Student: A tyrosine sits on a helix at the binding site of this target, a bacterial Fur family transcriptional regulator. What does a 63-residue minibinder need to fit around it?

The target sequence: MDALSVLRDHDLSPSYPRKRILEYLMDYHNHPTVGQIYQDLVGDIPSLSKTTVYNTLKTFVERHIAEVITIEGKENRYDLYNPETHAHFKCESCGNVFDISVGMSLLSLPDLQGFEVHDHSVHFNGFCPSCLGSA

The starting binder: EYDFEFDVPDGYFYQLVGPEQVGDTITADVEILDENGNVVSTTTVTIPVDYDYKKFRPTLTVN

The two are predicted to dock like this:
């Protein structure tokens, strides 16, 4: 599905920054920060600002086009929204972020019965296999 | 950054250039771009700062 179709399906008008930022997330699976997206796109979109990137991503998160990955301490990272349950692992040694499949639906948890859940996120912190193997 | 929404013809995109508030209005050039990023039309819009685009969206055309 292309970026225009995604924007249309979520009732967003097709601004060029929206197109390019969404394409960035679709093409690169690198869990970028606002700064990384800005640096990679500003050469092609001279009028682009970090504020535009941030506001665009905020809109995408609100519309379930993107999801925010909160990392303890500092900058958020972003990924395409995945309605299936998955988690993110941040390696405290190398700083890489990994996508982790969760074996059960977190929305089916018994303790959530009676709650109206609008969103969820699962995060792990620790050391990745590569960093442990180097030790 | 300004929170504007515009309707454009299918397959086109828009970009605001130089939005500037003058009193209770905002004036900007709006570029209409094709899928390859080429500007195919430019128009100037003037919008009240209190305009509720969520109720109404201006429609832009390619000439």
């Amino acid at each position: 599905m292309d970026a225009l179709s995604v924007l249309r399906d979520h009732d967003l008008s097709p601004s060029y920054p929206r197109k390019r930022i969404l394409e960035y997330l679709m093409d690169y699976h690198n869990h970028p920060t606002v700064g990384q997206i800005y640096q990679d796109l500003v050469g092609d979109i001279p009028s682009l600002s970090k504020t535009t990137v941030y506001n665009t991503l905020k809109t995408f998160v609100e519309r379930h086009i993107a999801e925010v990955i909160t990392i303890e301490g500092k900058e958020n990272r972003y990924d395409l929204y995945n309605p299936e349950t998955h988690a993110h692992f941040k390696c405290e040694s190398c700083g890489n972020v990994f996508d982790i499949s969760v074996g059960m639906s977190l929305l089916s948890l018994p303790d959530l019965q009676g709650f109206e859940v609008h969103d969820h996120s699962v995060h792990f912190n620790g050391f990745c296999p590569s960093c442990l193997g180097s030790a | 950054e300004y929170d504007f929404e515009f309707d454009v013809p299918d397959g086109y995109f828009y970009q605001l250039v130089g939005p500037e508030q003058v009193g209770d209005t905002i004036t900007a050039d709006v570029e209409i771009l094709d899928e390859n990023g080429n500007v195919v039309s430019t128009t100037t819009v003037t919008i009240p700062v209190d305009y509720d685009y969520k109720k109404f969206r201006p429609t832009l055309t390619v000439n």

Tutor: We can compare each trial with the incumbent, the best design so far. All the structures and binding effects here come from prediction, not measurement.

Student: Binder Gln15 only grazes target Tyr16, Pro17, Ile45 and Ser47. Should I prioritize Gln15Asn when choosing which binders to make?

Tutor: Yes, predicted binding rises, and this becomes the incumbent. Asn15 hydrogen-bonds to target Ser47, probably because the shorter side chain puts its amide at a better distance from the hydroxyl.

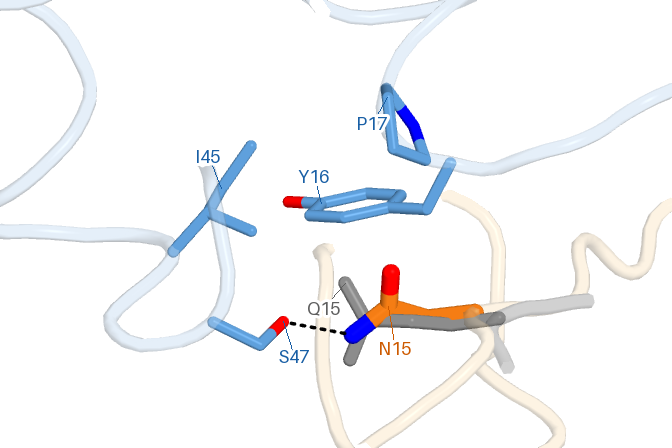
Gln15Asn beside target Tyr16, Pro17, Ile45 and Ser47, with the old side chain gray, the new one orange and target residues blue. These views use one predicted model apiece and draw its polar contacts as dashes; the text follows the consensus of the predictions, so the two can differ.

Student: Binder Gly11, in a loop, brushes target Leu4. Does Gly11Arg improve complementarity at the interface?

Tutor: No, predicted binding worsens. The arginine rests against target Leu4 and forms a salt bridge with Asp2, but those gains may not repay the loss of glycine's backbone freedom.

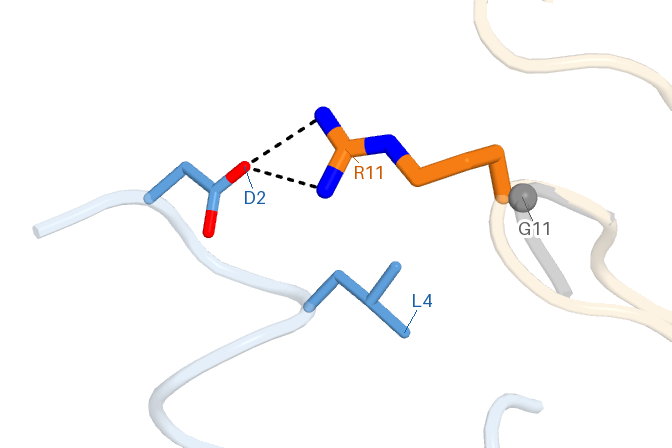
Gly11Arg with target Asp2 and Leu4.

Student: Binder Glu1 skims target Asn55, while binder Glu5 hydrogen-bonds to target Ser13 and pairs with Arg18. Glu1Lys with Glu5Arg: keep or toss?

Tutor: Toss; modelled binding worsens sharply, and no reliable pose emerges. A positive charge facing target Arg18 is a plausible cause, though neither change is tested alone.

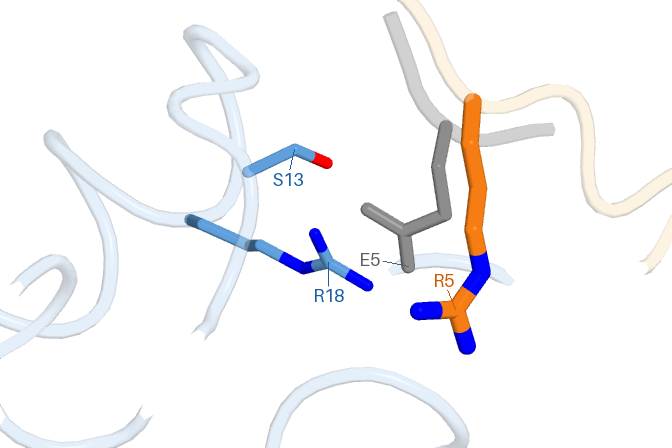
Glu5Arg with target Ser13 and Arg18.

Student: Binder Tyr12 makes only glancing contact with target Pro14. How does Tyr12Ser change affinity?

Tutor: It is predicted to lower it greatly, leaving the binder's placement uncertain. So small a contact hardly explains that; perhaps the tyrosine shapes its own loop.

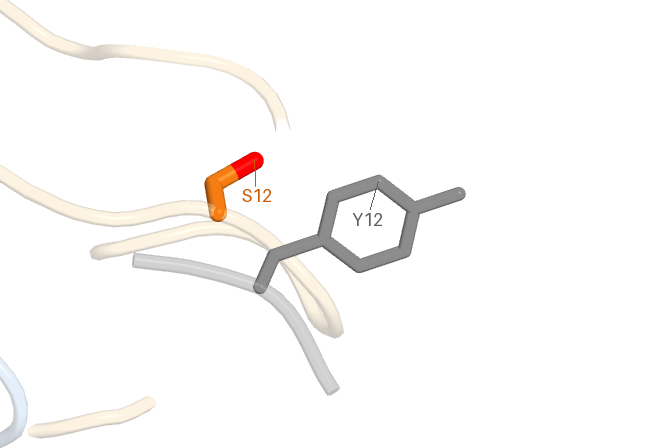
Tyr12Ser, with no target residue close enough to draw.

Student: Binder Tyr14, on the first strand, lies against target Ser13, Pro14 and Ser15. It hydrogen-bonds to Ser13 and pairs backbones with target Pro14 and Tyr16. Should I prioritize Tyr14Asn?

Tutor: No, predicted binding falls steeply, with no dependable pose. Asparagine could offer the same backbone bonds, so the large ring probably helps hold this strand against the target.

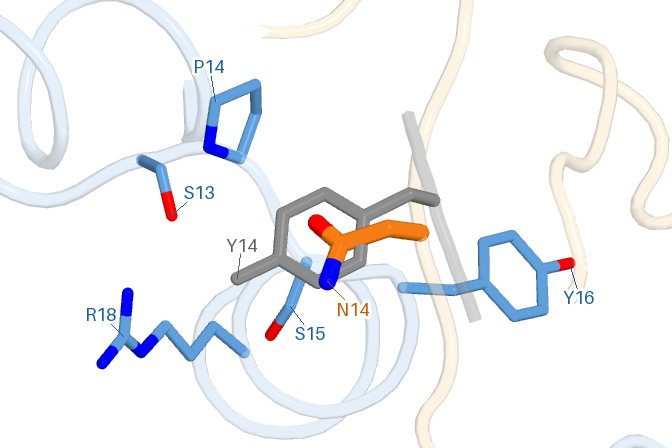
Tyr14Asn with target Ser13, Pro14, Ser15, Tyr16 and Arg18.

Student: Binder Leu33, on the third strand, leans on target Tyr16. Does Leu33Phe improve complementarity?

Tutor: No, computed binding is about the same, so the incumbent stays. Phe33 still meets that tyrosine. Binder Asn15 gains contact with target Pro17, and binder Val17 and Glu31 with target Ser47, but a contact with target Leu4 and a hydrogen bond to Lys19 disappear. These may cancel out.

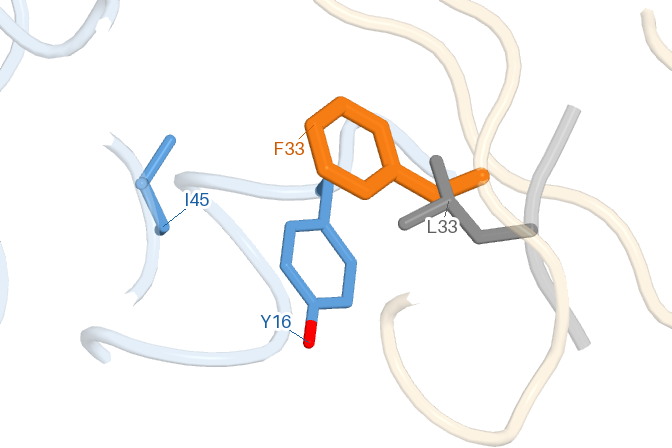
Leu33Phe with target Tyr16 and Ile45.

Student: Binder Val22, on the second strand, has no lasting target contact. Val22Asn: keep or toss?

Tutor: Either. Predicted binding is essentially unaffected, and the incumbent retains valine. Asparagine doesn't engage the target either, which probably explains the tolerance.

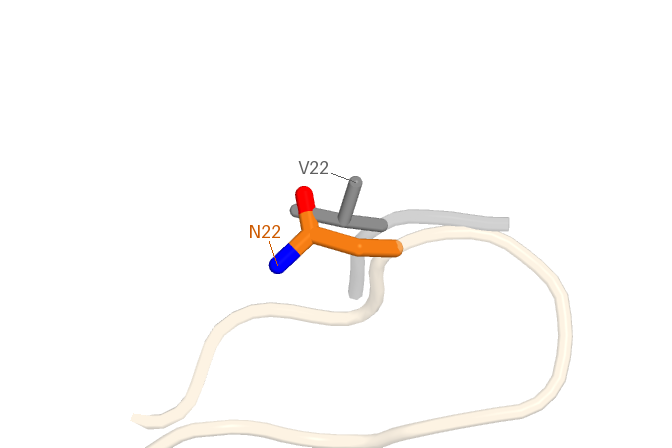
Val22Asn, with no target residue within drawing range.

Student: Binder Phe13 nestles among target Leu4, Pro14, Ser15, Tyr16 and Lys19, while binder Tyr14 runs along target Ser13 to Tyr16. How does Phe13Leu with Tyr14Trp change affinity?

Tutor: It is expected to lower it. The pose is unresolved, so contacts can't tell us whether one change or the combination is responsible.

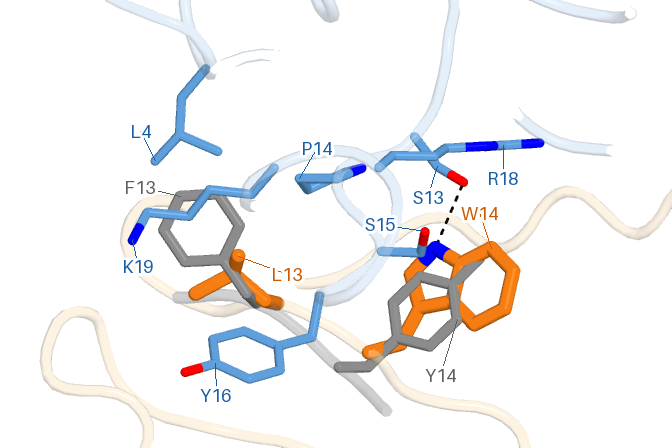
Phe13Leu and Tyr14Trp with target Leu4, Ser13 to Tyr16, Arg18 and Lys19.

Student: Back to binder Tyr12 and its light touch on target Pro14. Should I prioritize Tyr12Trp?

Tutor: No, predicted binding falls heavily, without a trustworthy pose. Both a smaller and a larger replacement fare badly, suggesting that this loop needs tyrosine's particular shape or hydroxyl placement.

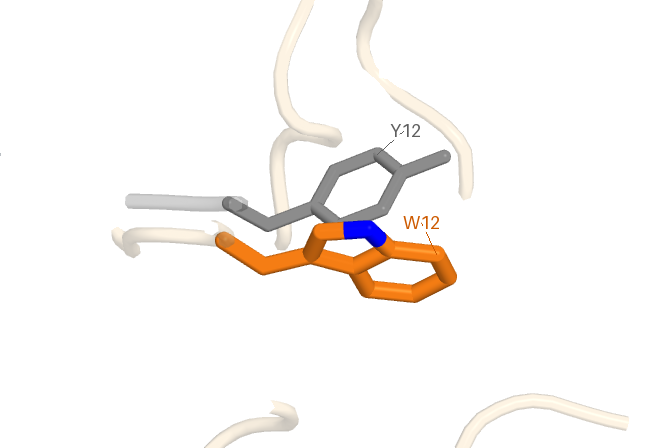
Tyr12Trp, with no target residue near enough to show.

Student: Binder Glu5 bonds to target Ser13 and Arg18, and binder Phe13 covers the patch around target Pro14. Does Glu5Asp with Phe13Gln improve complementarity?

Tutor: No, modelled binding is far worse, and the pose is uncertain. Aspartate shortens the acid's reach, and glutamine puts a polar group against largely nonpolar surfaces; either could hurt.

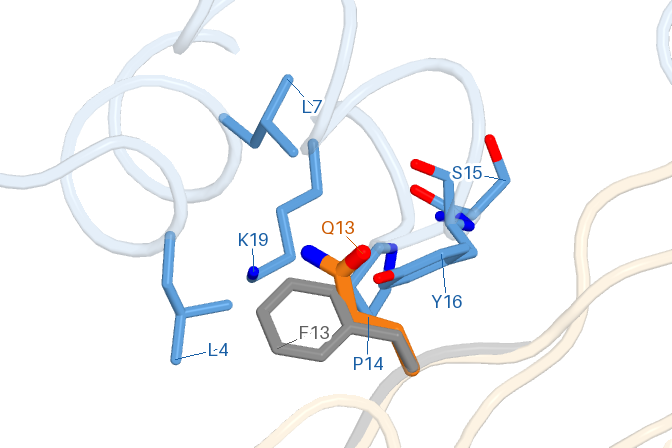
Phe13Gln laid onto the earlier design's pose, with target Leu4, Leu7, Pro14, Ser15, Tyr16 and Lys19.

Student: Binder Glu1 grazes target Asn55, binder Tyr14 follows target Ser13 to Tyr16, and binder Leu33 meets that same Tyr16. Glu1Asn, Tyr14Trp and Leu33Phe together: keep or toss?

Tutor: Keep; predicted binding improves, and all three enter the incumbent. Trp14 preserves the hydrogen bonds and lies against target Ser15 and Arg18, while Asn1 and Phe33 keep their predecessors' partners. Binder Asn15 again reaches target Pro17, and binder Glu31 bonds to target Ser47. A broad indole against arginine may help, but the credit can't be assigned to one change.

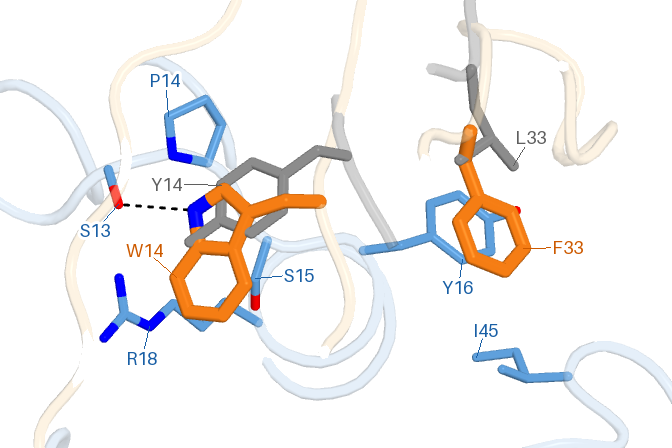
Tyr14Trp and Leu33Phe with target Ser13 to Tyr16, Arg18 and Ile45.

Student: Binder Phe13 spans target Leu4, Pro14 to Tyr16, and Lys19. Binder Phe33 also touches that tyrosine, and binder Asn36 has no stable partner. How do Phe13Leu, Phe33Tyr and Asn36Asp change affinity?

Tutor: They are predicted to leave it about unchanged, so the incumbent stands. Leu13 keeps the patch except target Leu4, Tyr33 still meets target Tyr16, and Asp36 stays unengaged. Binder Arg57 loses its salt bridge to target Asp11. Leucine beside binder Trp14 seems tolerable here, unlike earlier, so the surrounding sequence probably matters.

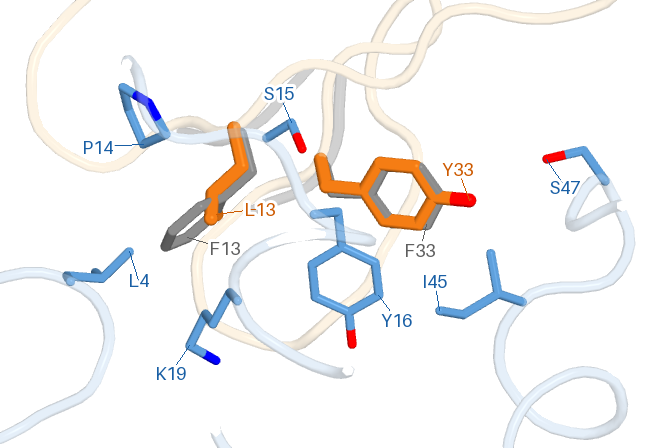
Phe13Leu and Phe33Tyr with target Leu4, Pro14 to Tyr16, Lys19, Ile45 and Ser47.

Student: Binder Phe56 sits in a loop without a persistent target contact. Should I prioritize Phe56Gly?

Tutor: Yes, computed binding rises, giving a new incumbent. Gly56 has no steady partner either, though binder Trp14 now also presses on target Pro14. A freer loop might let the binder settle, but the contacts give no direct explanation.

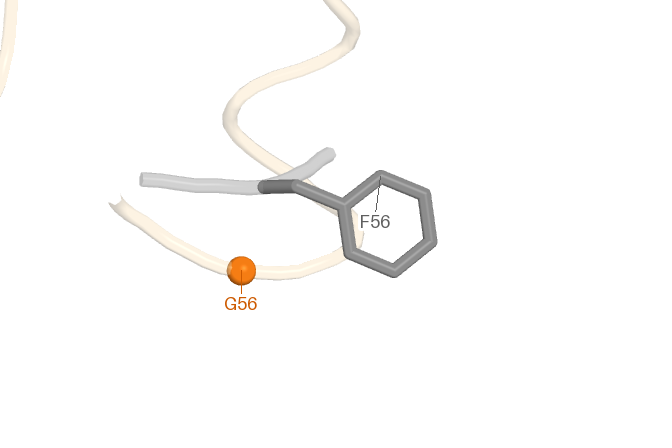
Phe56Gly, with no target residue close enough to draw.

Student: Binder Phe6 makes a backbone hydrogen bond to target Ser13, and binder Arg57 holds target Asp11 by a salt bridge and a bond to its backbone. Does Phe6Leu with Arg57His improve complementarity?

Tutor: No, predicted binding worsens. Leu6 keeps its backbone bond, but His57 merely brushes target Ser13, and binder Val8 leaves target Pro14. Histidine, shorter and mostly neutral, probably suits Asp11 poorly, though Phe6Leu may contribute.

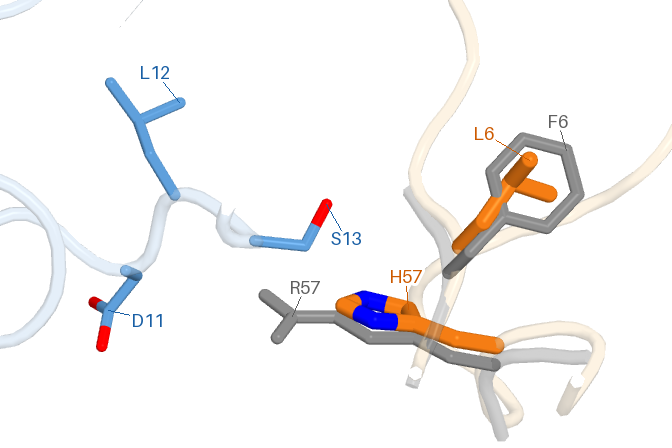
Phe6Leu and Arg57His with target Asp11, Leu12 and Ser13.

Student: Binder Gly18, in a loop, makes no regular contact with the target. Gly18Arg: keep or toss?

Tutor: Either. Modelled binding hardly moves, and the incumbent retains glycine. The added charge finds no lasting partner, so it presumably has little to offer.

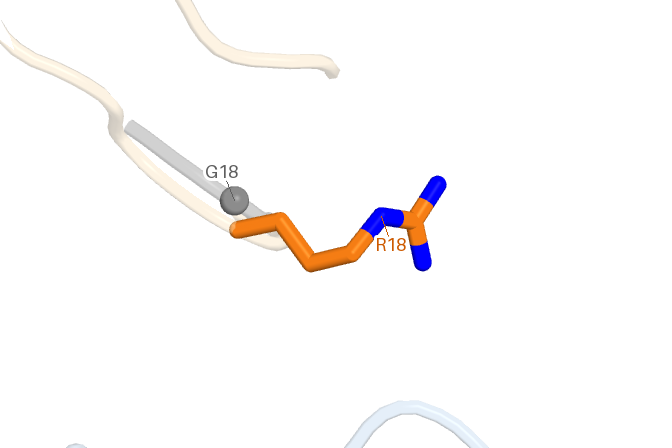
Gly18Arg, with no target residue within drawing range.

Student: Binder Asn1 skims target Asn55 and Lys58, while binder Leu16 has no consistent target contact. How does Asn1Arg with Leu16Val change affinity?

Tutor: It is predicted to raise it, and both join the incumbent. Arg1 lies along target Asn55 and Lys58, hydrogen-bonds to Thr59 and forms a salt bridge with Glu62. That reach plausibly outweighs repulsion from Lys58. Val16 stays unengaged, but could help indirectly, since valine suits strands.

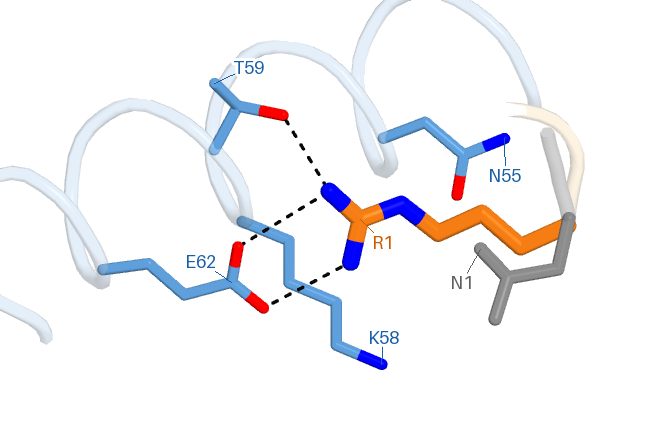
Asn1Arg with target Asn55, Lys58, Thr59 and Glu62.

Student: Binder Glu5 still bonds to target Ser13 and Arg18, and binder Phe33 rests on target Tyr16. Should I prioritize Glu5His with Phe33Ala?

Tutor: No, predicted binding falls drastically, with no reliable pose. Removing the negative charge and shrinking the cover over that tyrosine could both be costly.

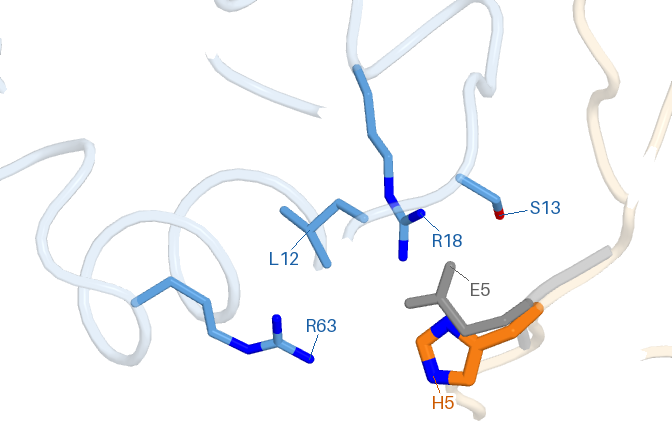
Glu5His laid onto the earlier design's pose, with target Leu12, Ser13, Arg18 and Arg63.

Student: Binder Phe13 now touches target Leu4, Pro14, Tyr16 and Lys19, and binder Glu31 hydrogen-bonds to target Ser47. Does Phe13Tyr with Glu31Trp improve complementarity?

Tutor: No, computed binding worsens. Tyr13 trades target Leu4 for Ser15. Trp31 rests on target Ser47 without the hydrogen bond, and binder Val17 loses touch with that serine. Either the added hydroxyl or the bulky indole might be responsible.

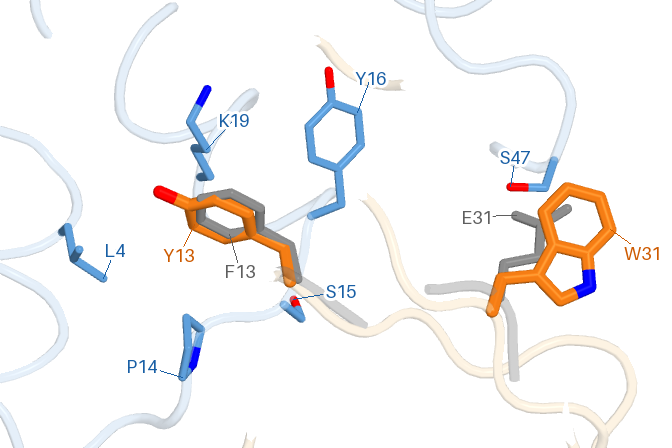
Phe13Tyr and Glu31Trp with target Leu4, Pro14 to Tyr16, Lys19 and Ser47.

Student: With binder Phe13 on that same patch, Phe13Gln alone: keep or toss?

Tutor: Toss; predicted binding is far worse, and the binder can't be placed with confidence. This isolates position 13, suggesting that the patch needs a hydrophobic partner.

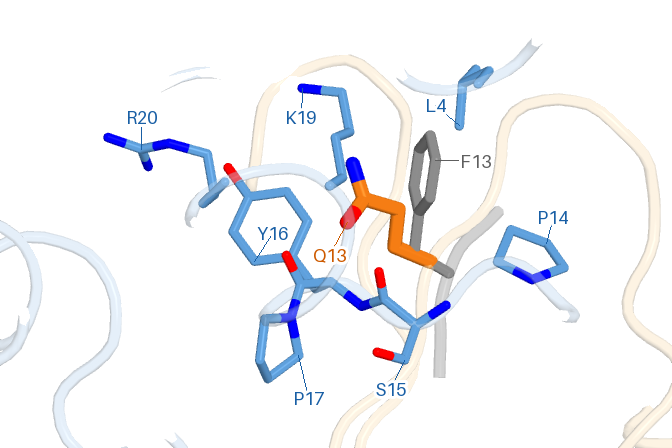
Phe13Gln laid onto the earlier design's pose, with target Leu4, Pro14 to Pro17, Lys19 and Arg20.

Student: Which design ranks best overall?

Tutor: The incumbent, which differs from the start by Glu1Arg, Tyr14Trp, Gln15Asn, Leu16Val, Leu33Phe and Phe56Gly. Its predicted binding is far better, and its interface is modelled with confidence.

Its sequence: RYDFEFDVPDGYFWNVVGPEQVGDTITADVEIFDENGNVVSTTTVTIPVDYDYKKGRPTLTVN

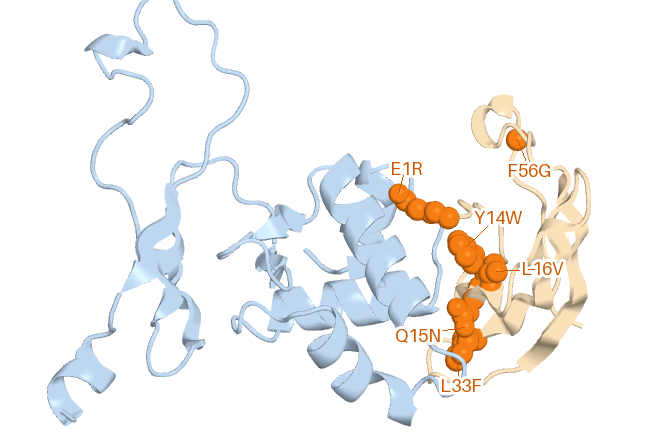
The final complex, with the target pale blue, the binder pale orange and side chains that differ from the start as orange spheres.

Student: So what does this target want from a binder?

Tutor: The predictions favor a strand that pairs backbones with target Pro14 and Tyr16, carrying a hydrophobic side chain at binder position 13 and a large aromatic at 14. A nonpolar or aromatic residue at binder position 33 covers target Tyr16, while binder Asn15 and Glu31 offer hydrogen bonds to target Ser47.

Around that center, they favor matched charges: binder Glu5 with target Arg18, binder Arg57 with target Asp11, and binder Arg1 with target Glu62, although those positions change only alongside others. Within the binder's loops, they favor Gly11, Tyr12 and Gly56 despite little or no target contact. They argue against polar amides at binder positions 13 and 14, and against combinations that remove Glu5.